# Side-chain recognition between a minibinder and a VapC45 PIN-like domain

The target was VapC45 PIN like domain-containing protein, and the sequence shown may represent one domain of it.

Target sequence: MTELRFFSDRSLGDHEVPKALRAAGWQVVSMRERYGSVTAQALADIDWIRDASGEGEVLLTGDKAIAKRPLEARAVVAATARVFALGRNQLTGTQKVQRLLDHEKAIFRRASTQAGPYVVSISERGLETLKLFS

Starting design, a 94-residue minibinder: NISMKKYEEFLKNKTLKELLKILKAALKELKEYAKKDKNIAKSISLKISIIETALEAVKESPNKIGKKDIKSLKKLIVMAFLAIEAIKEFLAKQ

Here is the predicted structure of the unmutated complex.
Amino acid sequence: MTELRFFSDRSLGDHEVPKALRAAGWQVVSMRERYGSVTAQALADIDWIRDASGEGEVLLTGDKAIAKRPLEARAVVAATARVFALGRNQLTGTQKVQRLLDHEKAIFRRASTQAGPYVVSISERGLETLKLFS
Amino acid sequence: NISMKKYEEFLKNKTLKELLKILKAALKELKEYAKKDKNIAKSISLKISIIETALEAVKESPNKIGKKDIKSLKKLIVMAFLAIEAIKEFLAKQ
Repeated sequence: MTELRFFSDRSLGDHEVPKALRAAGWQVVSMRERYGSVTAQALADIDWIRDASGEGEVLLTGDKAIAKRPLEARAVVAATARVFALGRNQLTGTQKVQRLLDHEKAIFRRASTQAGPYVVSISERGLETLKLFS
Repeated sequence: NISMKKYEEFLKNKTLKELLKILKAALKELKEYAKKDKNIAKSISLKISIIETALEAVKESPNKIGKKDIKSLKKLIVMAFLAIEAIKEFLAKQ
């Protein structure tokens, strides 16, 4: 059995969040690390959703609206993606890290036991599966 | 880089209707190349599937296409144009 591998998108930033999660023992690759700066800037969100999910990675994003926007929601479904999304973009990088680590056990359990497609929102209160598409 | 910026400028002020027409034409061209060469087909099959999924999403929910979706369509078109360029360069060297 392989350990969970995560892909963190641009909304989580290229440095602080991926680095801190790795320091806490997560296997994480960021968009910049996967694609380089030029390609990462050019990719549509639906490209990396399909590509990273095809590699078996669990997706981390700072933008839960991914569940509502038609193109991205459709890509999540098509890729059978497992997505964990932070709420509003008002969180600092430090706060994003803390939110993810506070719910680490629940995130790992959900991702290892439930196949996609889903988008799970992570708030102070915990994990909530969002309505995907509509 | 230089081609990407040129394409972004070309698409800057296109309407949703115009973007869909452009994306469909690019998709058709990619599919024609995929028919001609199995290695090309393999290399672009995911990109074709992504474009098809995006076009279906717009068809199903046209009223819900917002600013970020339009940005995604533009990025898809740019990536399709770059793929077409790469295929043409590859074929020209044979």

The site on the target spanned helices and loops, mixing nonpolar residues (A42, A44, I46, P70, L71) with charged ones (D47, R50, D63, R69, E72, R74). All structures and binding effects described here were computed, not measured. Every change was made in the binder, and each mutant was compared with its parent, the best design up to that point.

## M to K at position 4

M4, in the binder's first helix, rested against target A42. With lysine there, the mutant ranked lower and was set aside. No reliable bound structure emerged, but a charged group probably made a poor partner for the alanine's methyl.

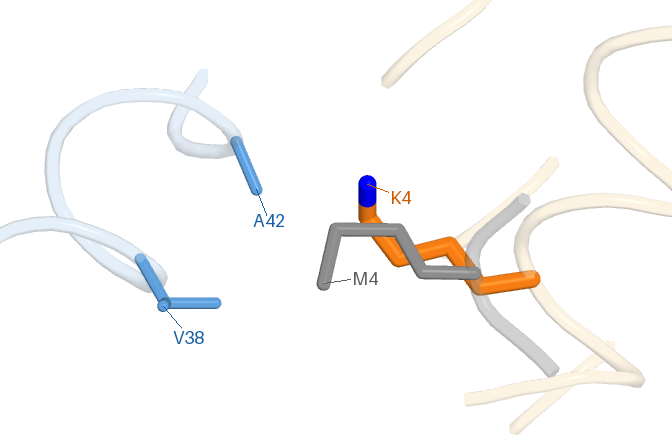
M to K at position 4 is shown near target V38 and A42, with the old side chain gray, the new one orange and target residues blue. The close-ups each come from a single predicted structure, whose polar contacts are dashed; the text counts only contacts that most of the models share.

## A to K at position 57

Binder A57, in helix 3, nestled among target P70, L71 and R74. Lysine was predicted to destabilize the complex greatly and was dropped. Its placement was uncertain, though crowding and repulsion from R74 were both plausible causes.

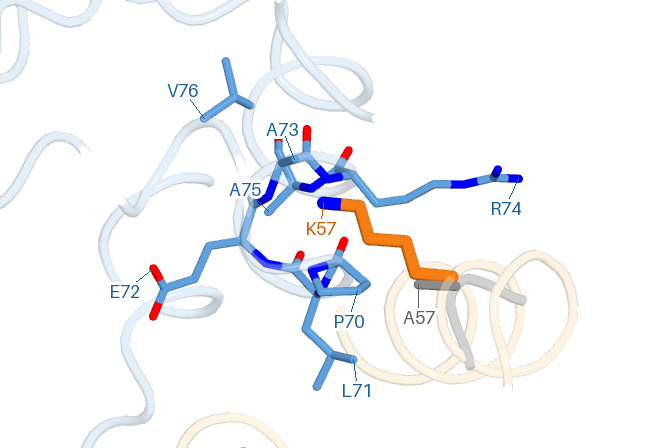
A to K at position 57 is overlaid on the parent's pose beside target P70, L71 and R74.

## N to S at position 1

The binder's first residue, N1, only grazed target V38. The serine mutant ranked about level with the parent, which was retained. Serine made no lasting contact, suggesting that this terminus contributed little.

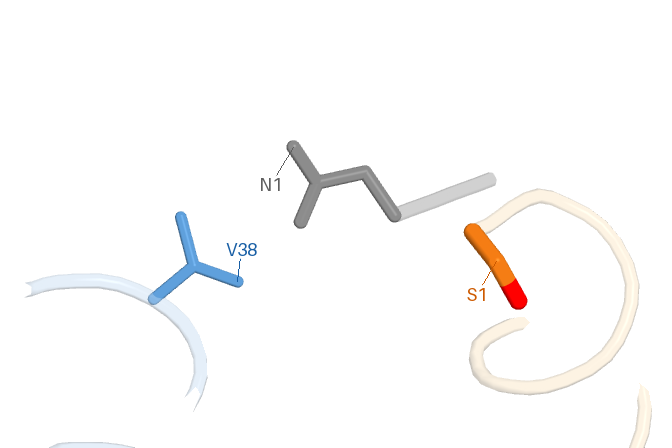
N to S at position 1 is shown with target V38.

## A to E at position 54 and E to N at position 60

In helix 3, binder A54 lay against target L71, and binder E60 formed a salt bridge with target R74. The double mutant ranked far lower and was discarded. It could not be placed reliably. Burying a carboxylate against leucine, losing the salt bridge, or both could have been responsible.

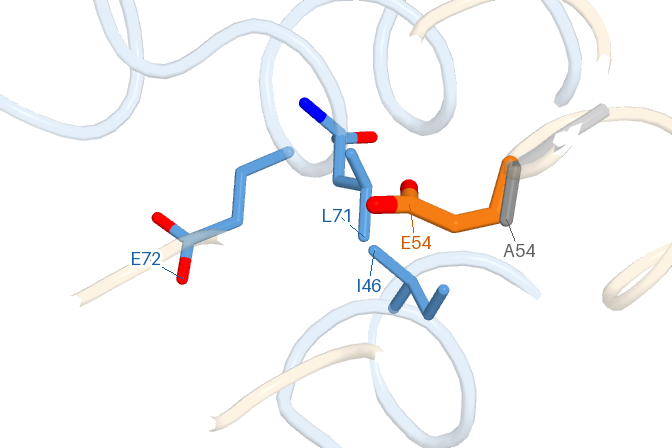
A to E at position 54 is overlaid on the parent's pose near target I46, L71 and E72.

## N to A at position 1 and E to D at position 56

Binder N1 brushed target V38, and E56, in binder helix 3, just reached target R74. Changing both left predicted stability about the same, and the parent stayed. Alanine found no steady partner and aspartate still skimmed R74, so both positions appeared peripheral.

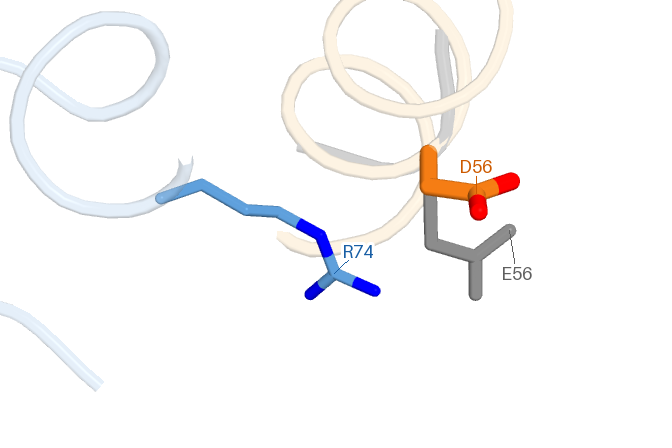
E to D at position 56 is shown with target R74.

## I to E at position 50

Binder I50, in helix 3, sat against target I46, D47 and R50. Glutamate was predicted to destabilize the complex strongly and was not kept. The geometry was unresolved, but a long acidic side chain may have been repelled by D47, despite the neighboring arginine.

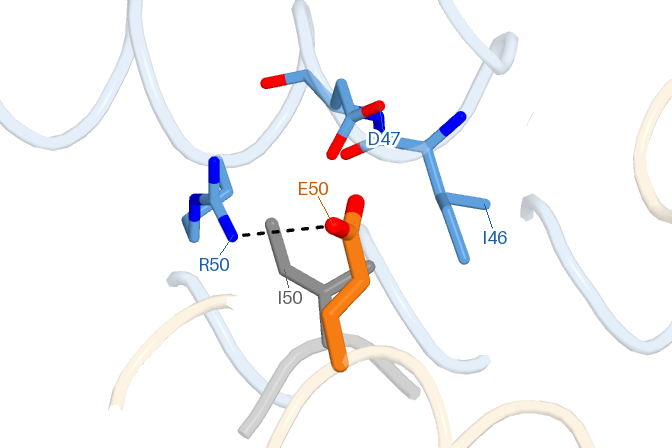
I to E at position 50 is shown among target I46, D47 and R50.

## I to K at position 50 and A to L at position 57

Binder I50 touched target I46, D47 and R50, while binder A57 touched target P70, L71 and R74. This mutant ranked far below the parent, which remained in place. No dependable arrangement was found. Either longer side chain might have crowded the interface, and their effects could not be separated.

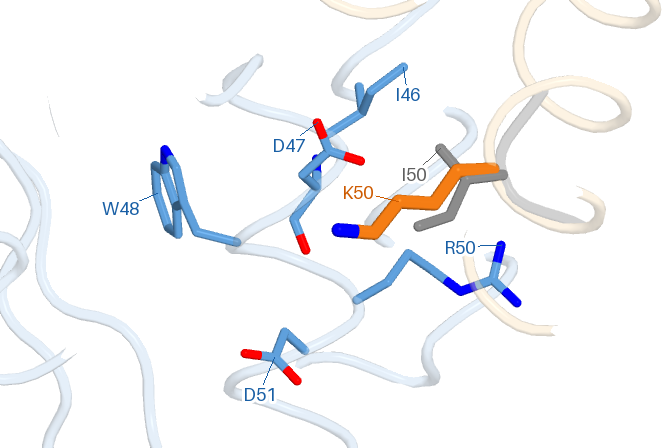
I to K at position 50 is overlaid on the parent's pose beside target I46, D47 and R50.

## E to A at position 56

Binder E56 made only marginal contact with target R74. Alanine left the ranking essentially unchanged and was not adopted. The glancing contact persisted, which implied that a negative charge here was dispensable.

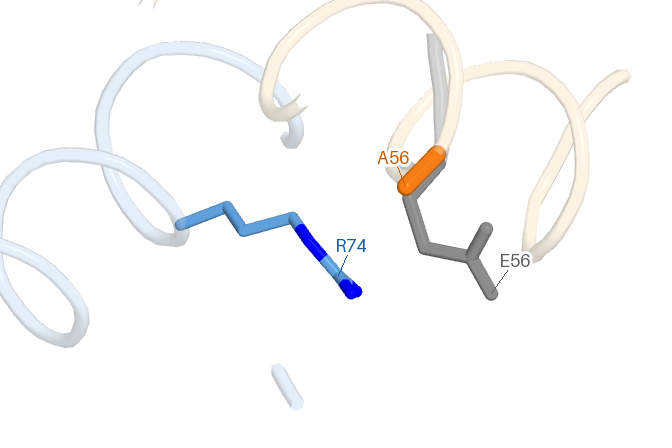
E to A at position 56 is shown beside target R74.

## A to W at position 57

The methyl group of binder A57 fitted against target P70, L71 and R74. The tryptophan mutant ranked far lower and was rejected. It gave no trustworthy bound model. Since tryptophan is uncharged, bulk was the simplest explanation covering both it and lysine.

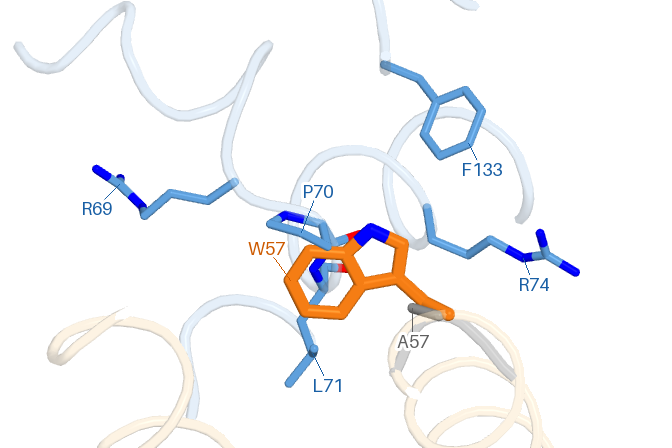
A to W at position 57 is overlaid on the parent's pose near target P70, L71, R74 and F133.

## T to V at position 53 and K to E at position 68

Binder T53, in helix 3, hydrogen-bonded to target R50 and touched target R74. Binder K68, in helix 4, formed a salt bridge with target D63 and lay against the like-charged target R69. Together the changes were predicted to destabilize the complex greatly, and neither was kept. The new contacts were uncertain. Removing the hydroxyl or reversing the charge beside D63 could each have been costly.

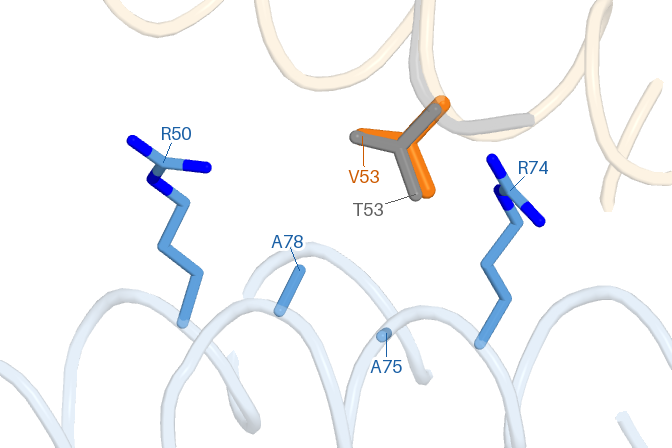
T to V at position 53 is shown with target R50, R74, A75 and A78.

## M to F at position 4

Binder M4 leaned on target A42. The phenylalanine mutant ranked about the same, leaving the parent in place. The ring kept the A42 contact, although binder L76 lost touch with target A44. Given the lysine result, position 4 seemed to prefer a nonpolar side chain without demanding one shape.

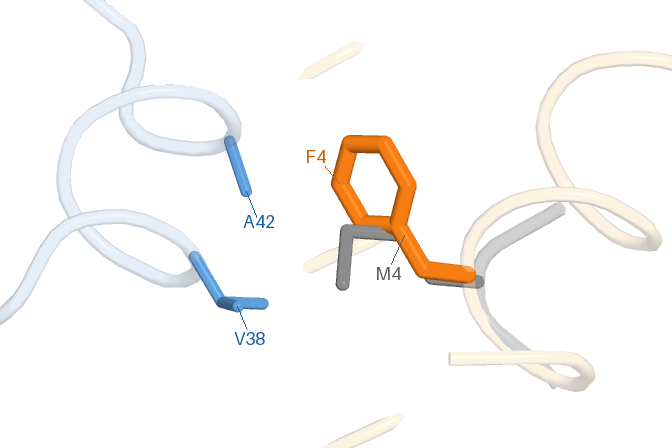
M to F at position 4 is shown near target V38 and A42.

## I to M at position 50

The branched side chain of binder I50 met target I46, D47 and R50. Methionine ranked lower and was passed over. Its contacts could not be assigned. Because it is also nonpolar, the result suggested that extra length or altered shape was unfavorable even without a charge.

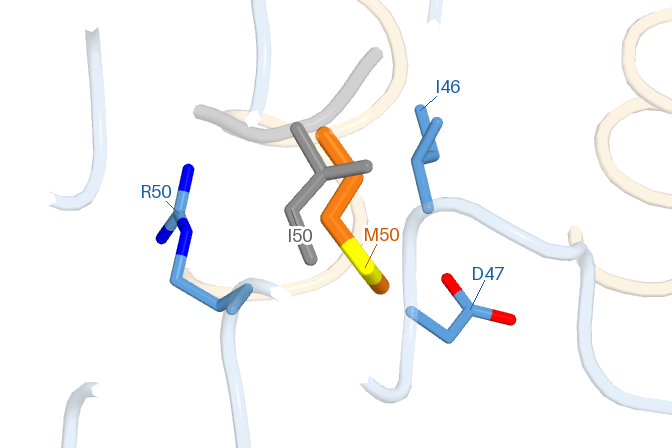
I to M at position 50 is shown with target I46, D47 and R50.

## L to Y at position 76

Binder L76, in helix 4, covered target A44 and I46. Tyrosine was predicted to destabilize the complex severely and was dropped. The binding mode was unclear, but this small nonpolar patch may have lacked room for a rigid ring and its hydroxyl.

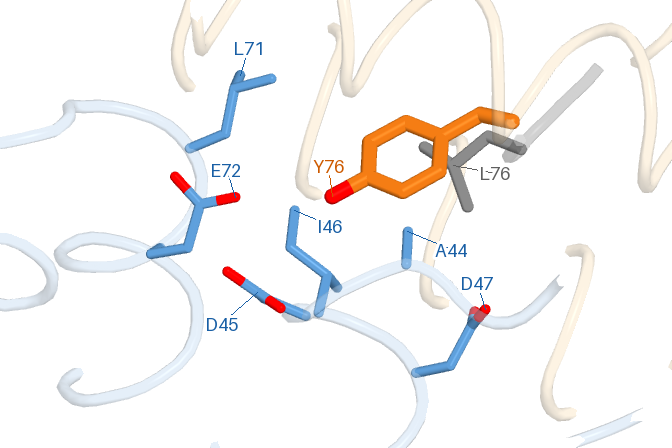
L to Y at position 76 is shown near target A44, I46 and L71.

## I to F at position 65 and D to R at position 69

I65, in a binder loop, contacted target P70, and D69, in binder helix 4, contacted target L71. The mutant ranked far lower and went no further. No credible complex emerged. Added bulk at either position, or a new positive charge near target R69, might have interfered.

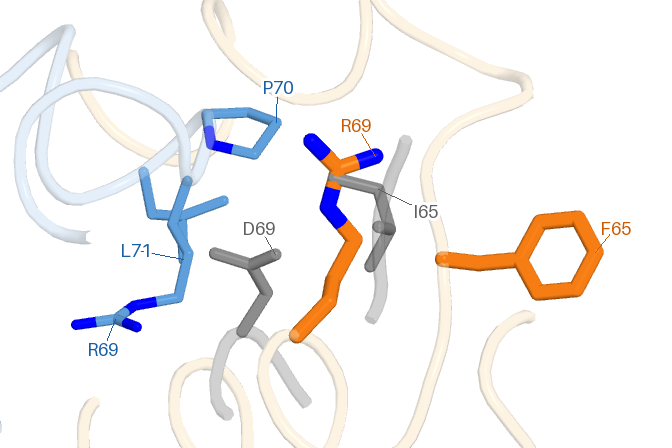
I to F at position 65 and D to R at position 69 are overlaid on the parent's pose beside target R69, P70 and L71.

## S to T at position 49

Binder S49, in helix 3, made a hydrogen bond to target R50. Threonine was predicted to destabilize the complex, so serine stayed. With no reliable structure, contacts could not explain the loss, although the extra methyl may have hindered the hydroxyl's approach.

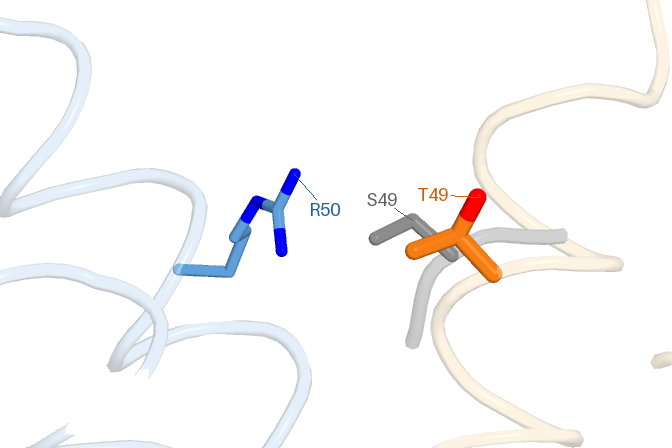
S to T at position 49 is shown beside target R50.

## I to S at position 50

Binder I50 presented a hydrocarbon surface to target I46, D47 and R50. The serine mutant ranked higher and became the parent. Its hydroxyl formed a hydrogen bond to target D47. A short polar group apparently suited this partly charged surface better than isoleucine, whereas glutamate, lysine and methionine may all have reached too far.

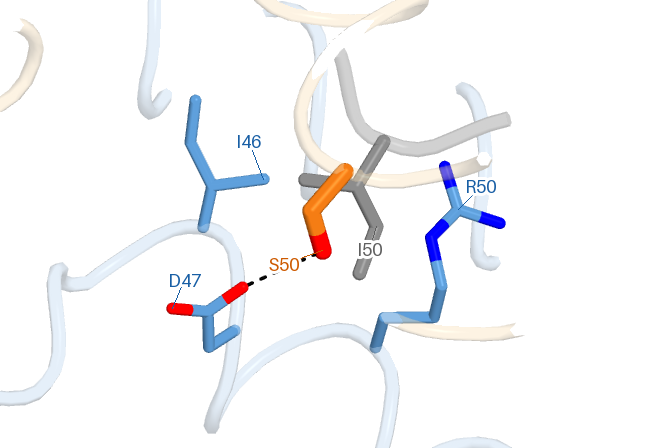
I to S at position 50 is shown among target I46, D47 and R50.

## L to A at position 46

In the parent carrying S50, binder L46 of helix 3 pressed against target R50. Alanine was predicted to stabilize the complex greatly and was carried forward. The backbone at position 46 now hydrogen-bonded to R50. Elsewhere, binder K64 gained a hydrogen bond to the backbone of target F133, and binder E56 lost contact with target R74. Trimming the leucine probably let the arginine reach the binder's main chain.

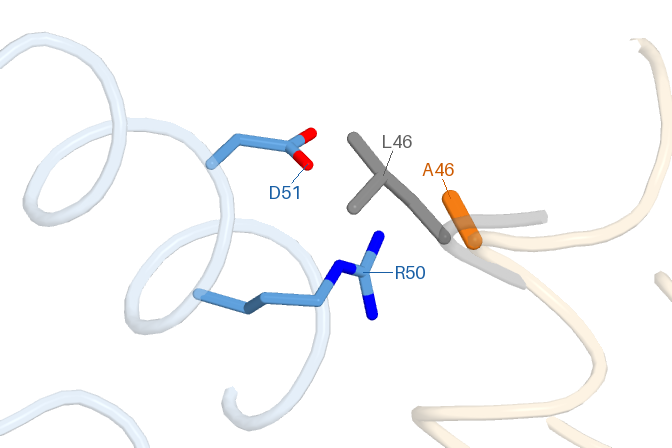
L to A at position 46 is shown with target R50 and D51.

## A to G at position 46 and K to R at position 47

Binder A46 hydrogen-bonded through its backbone to target R50, and its helix 3 neighbor K47 formed a salt bridge with target D47. The double mutant ranked higher, and both changes were kept.

Both interactions survived. Binder E56 regained contact with target R74, and binder S61 met target F133, while binder D69 came near the like-charged target E72. Hydrogen bonds from binder K64 and D69 to the backbones of target F133 and L71, respectively, were lost. These mixed shifts did not clearly explain the gain. Glycine may have allowed a closer approach, or arginine may have paired better with D47, but neither was tested alone.

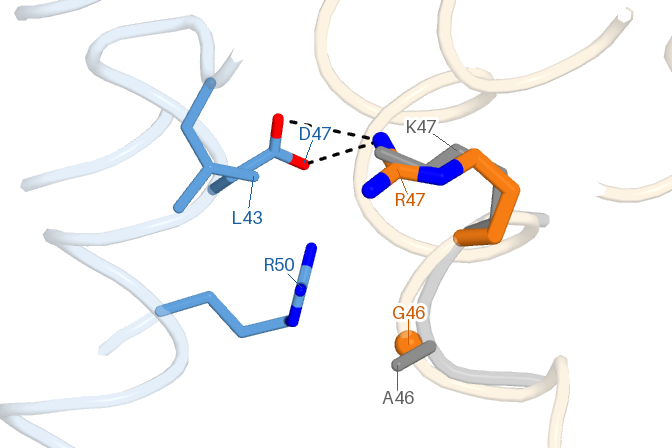
A to G at position 46 and K to R at position 47 are shown with target L43, D47 and R50.

## The resulting design

The last mutant was the best overall. It carried G46, R47 and S50, ranked far higher than the starting design, and had a confidently predicted interface.

Final sequence: NISMKKYEEFLKNKTLKELLKILKAALKELKEYAKKDKNIAKSISGRISSIETALEAVKESPNKIGKKDIKSLKKLIVMAFLAIEAIKEFLAKQ

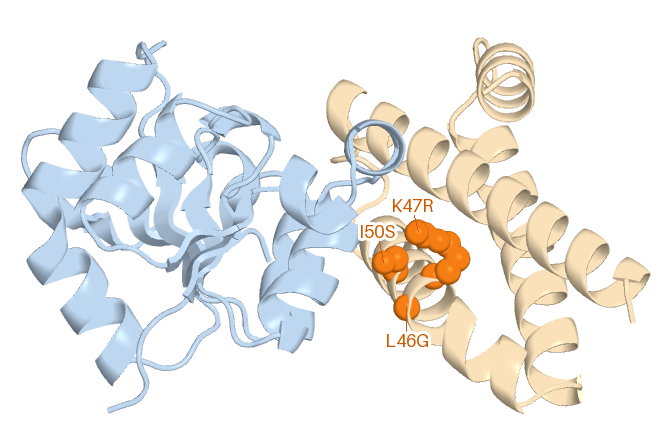
The whole final complex is shown with the target pale blue, the binder pale orange and side chains that differ from the start as orange spheres.

## What the target wanted from a binder

The predictions favored small residues and polar bonds where binder helix 3 faced target D47 and R50. That meant alanine or glycine at position 46, leaving the backbone accessible to R50, and serine at 50, which bonded to both D47 and R50 in the final model. A basic residue at 47 supplied the salt bridge to D47.

Farther along, the favored designs retained T53, A54 and A57 against the target surface around L71 and R74, with acidic E60 paired to R74. Nonpolar binder residues M4, I65, L73 and L76 met target A42, P70, L71 and A44, respectively. Support for keeping binder positions 53, 54, 60, 65, 68 and 69 came only from double mutants and modelled contacts, and position 73 was never varied. Positions 1 and 56 tolerated the changes tried, and position 4 accepted phenylalanine.

The predictions disfavored long side chains at binder position 50, bulk at 57, tyrosine at 76, lysine at 4 and threonine at 49.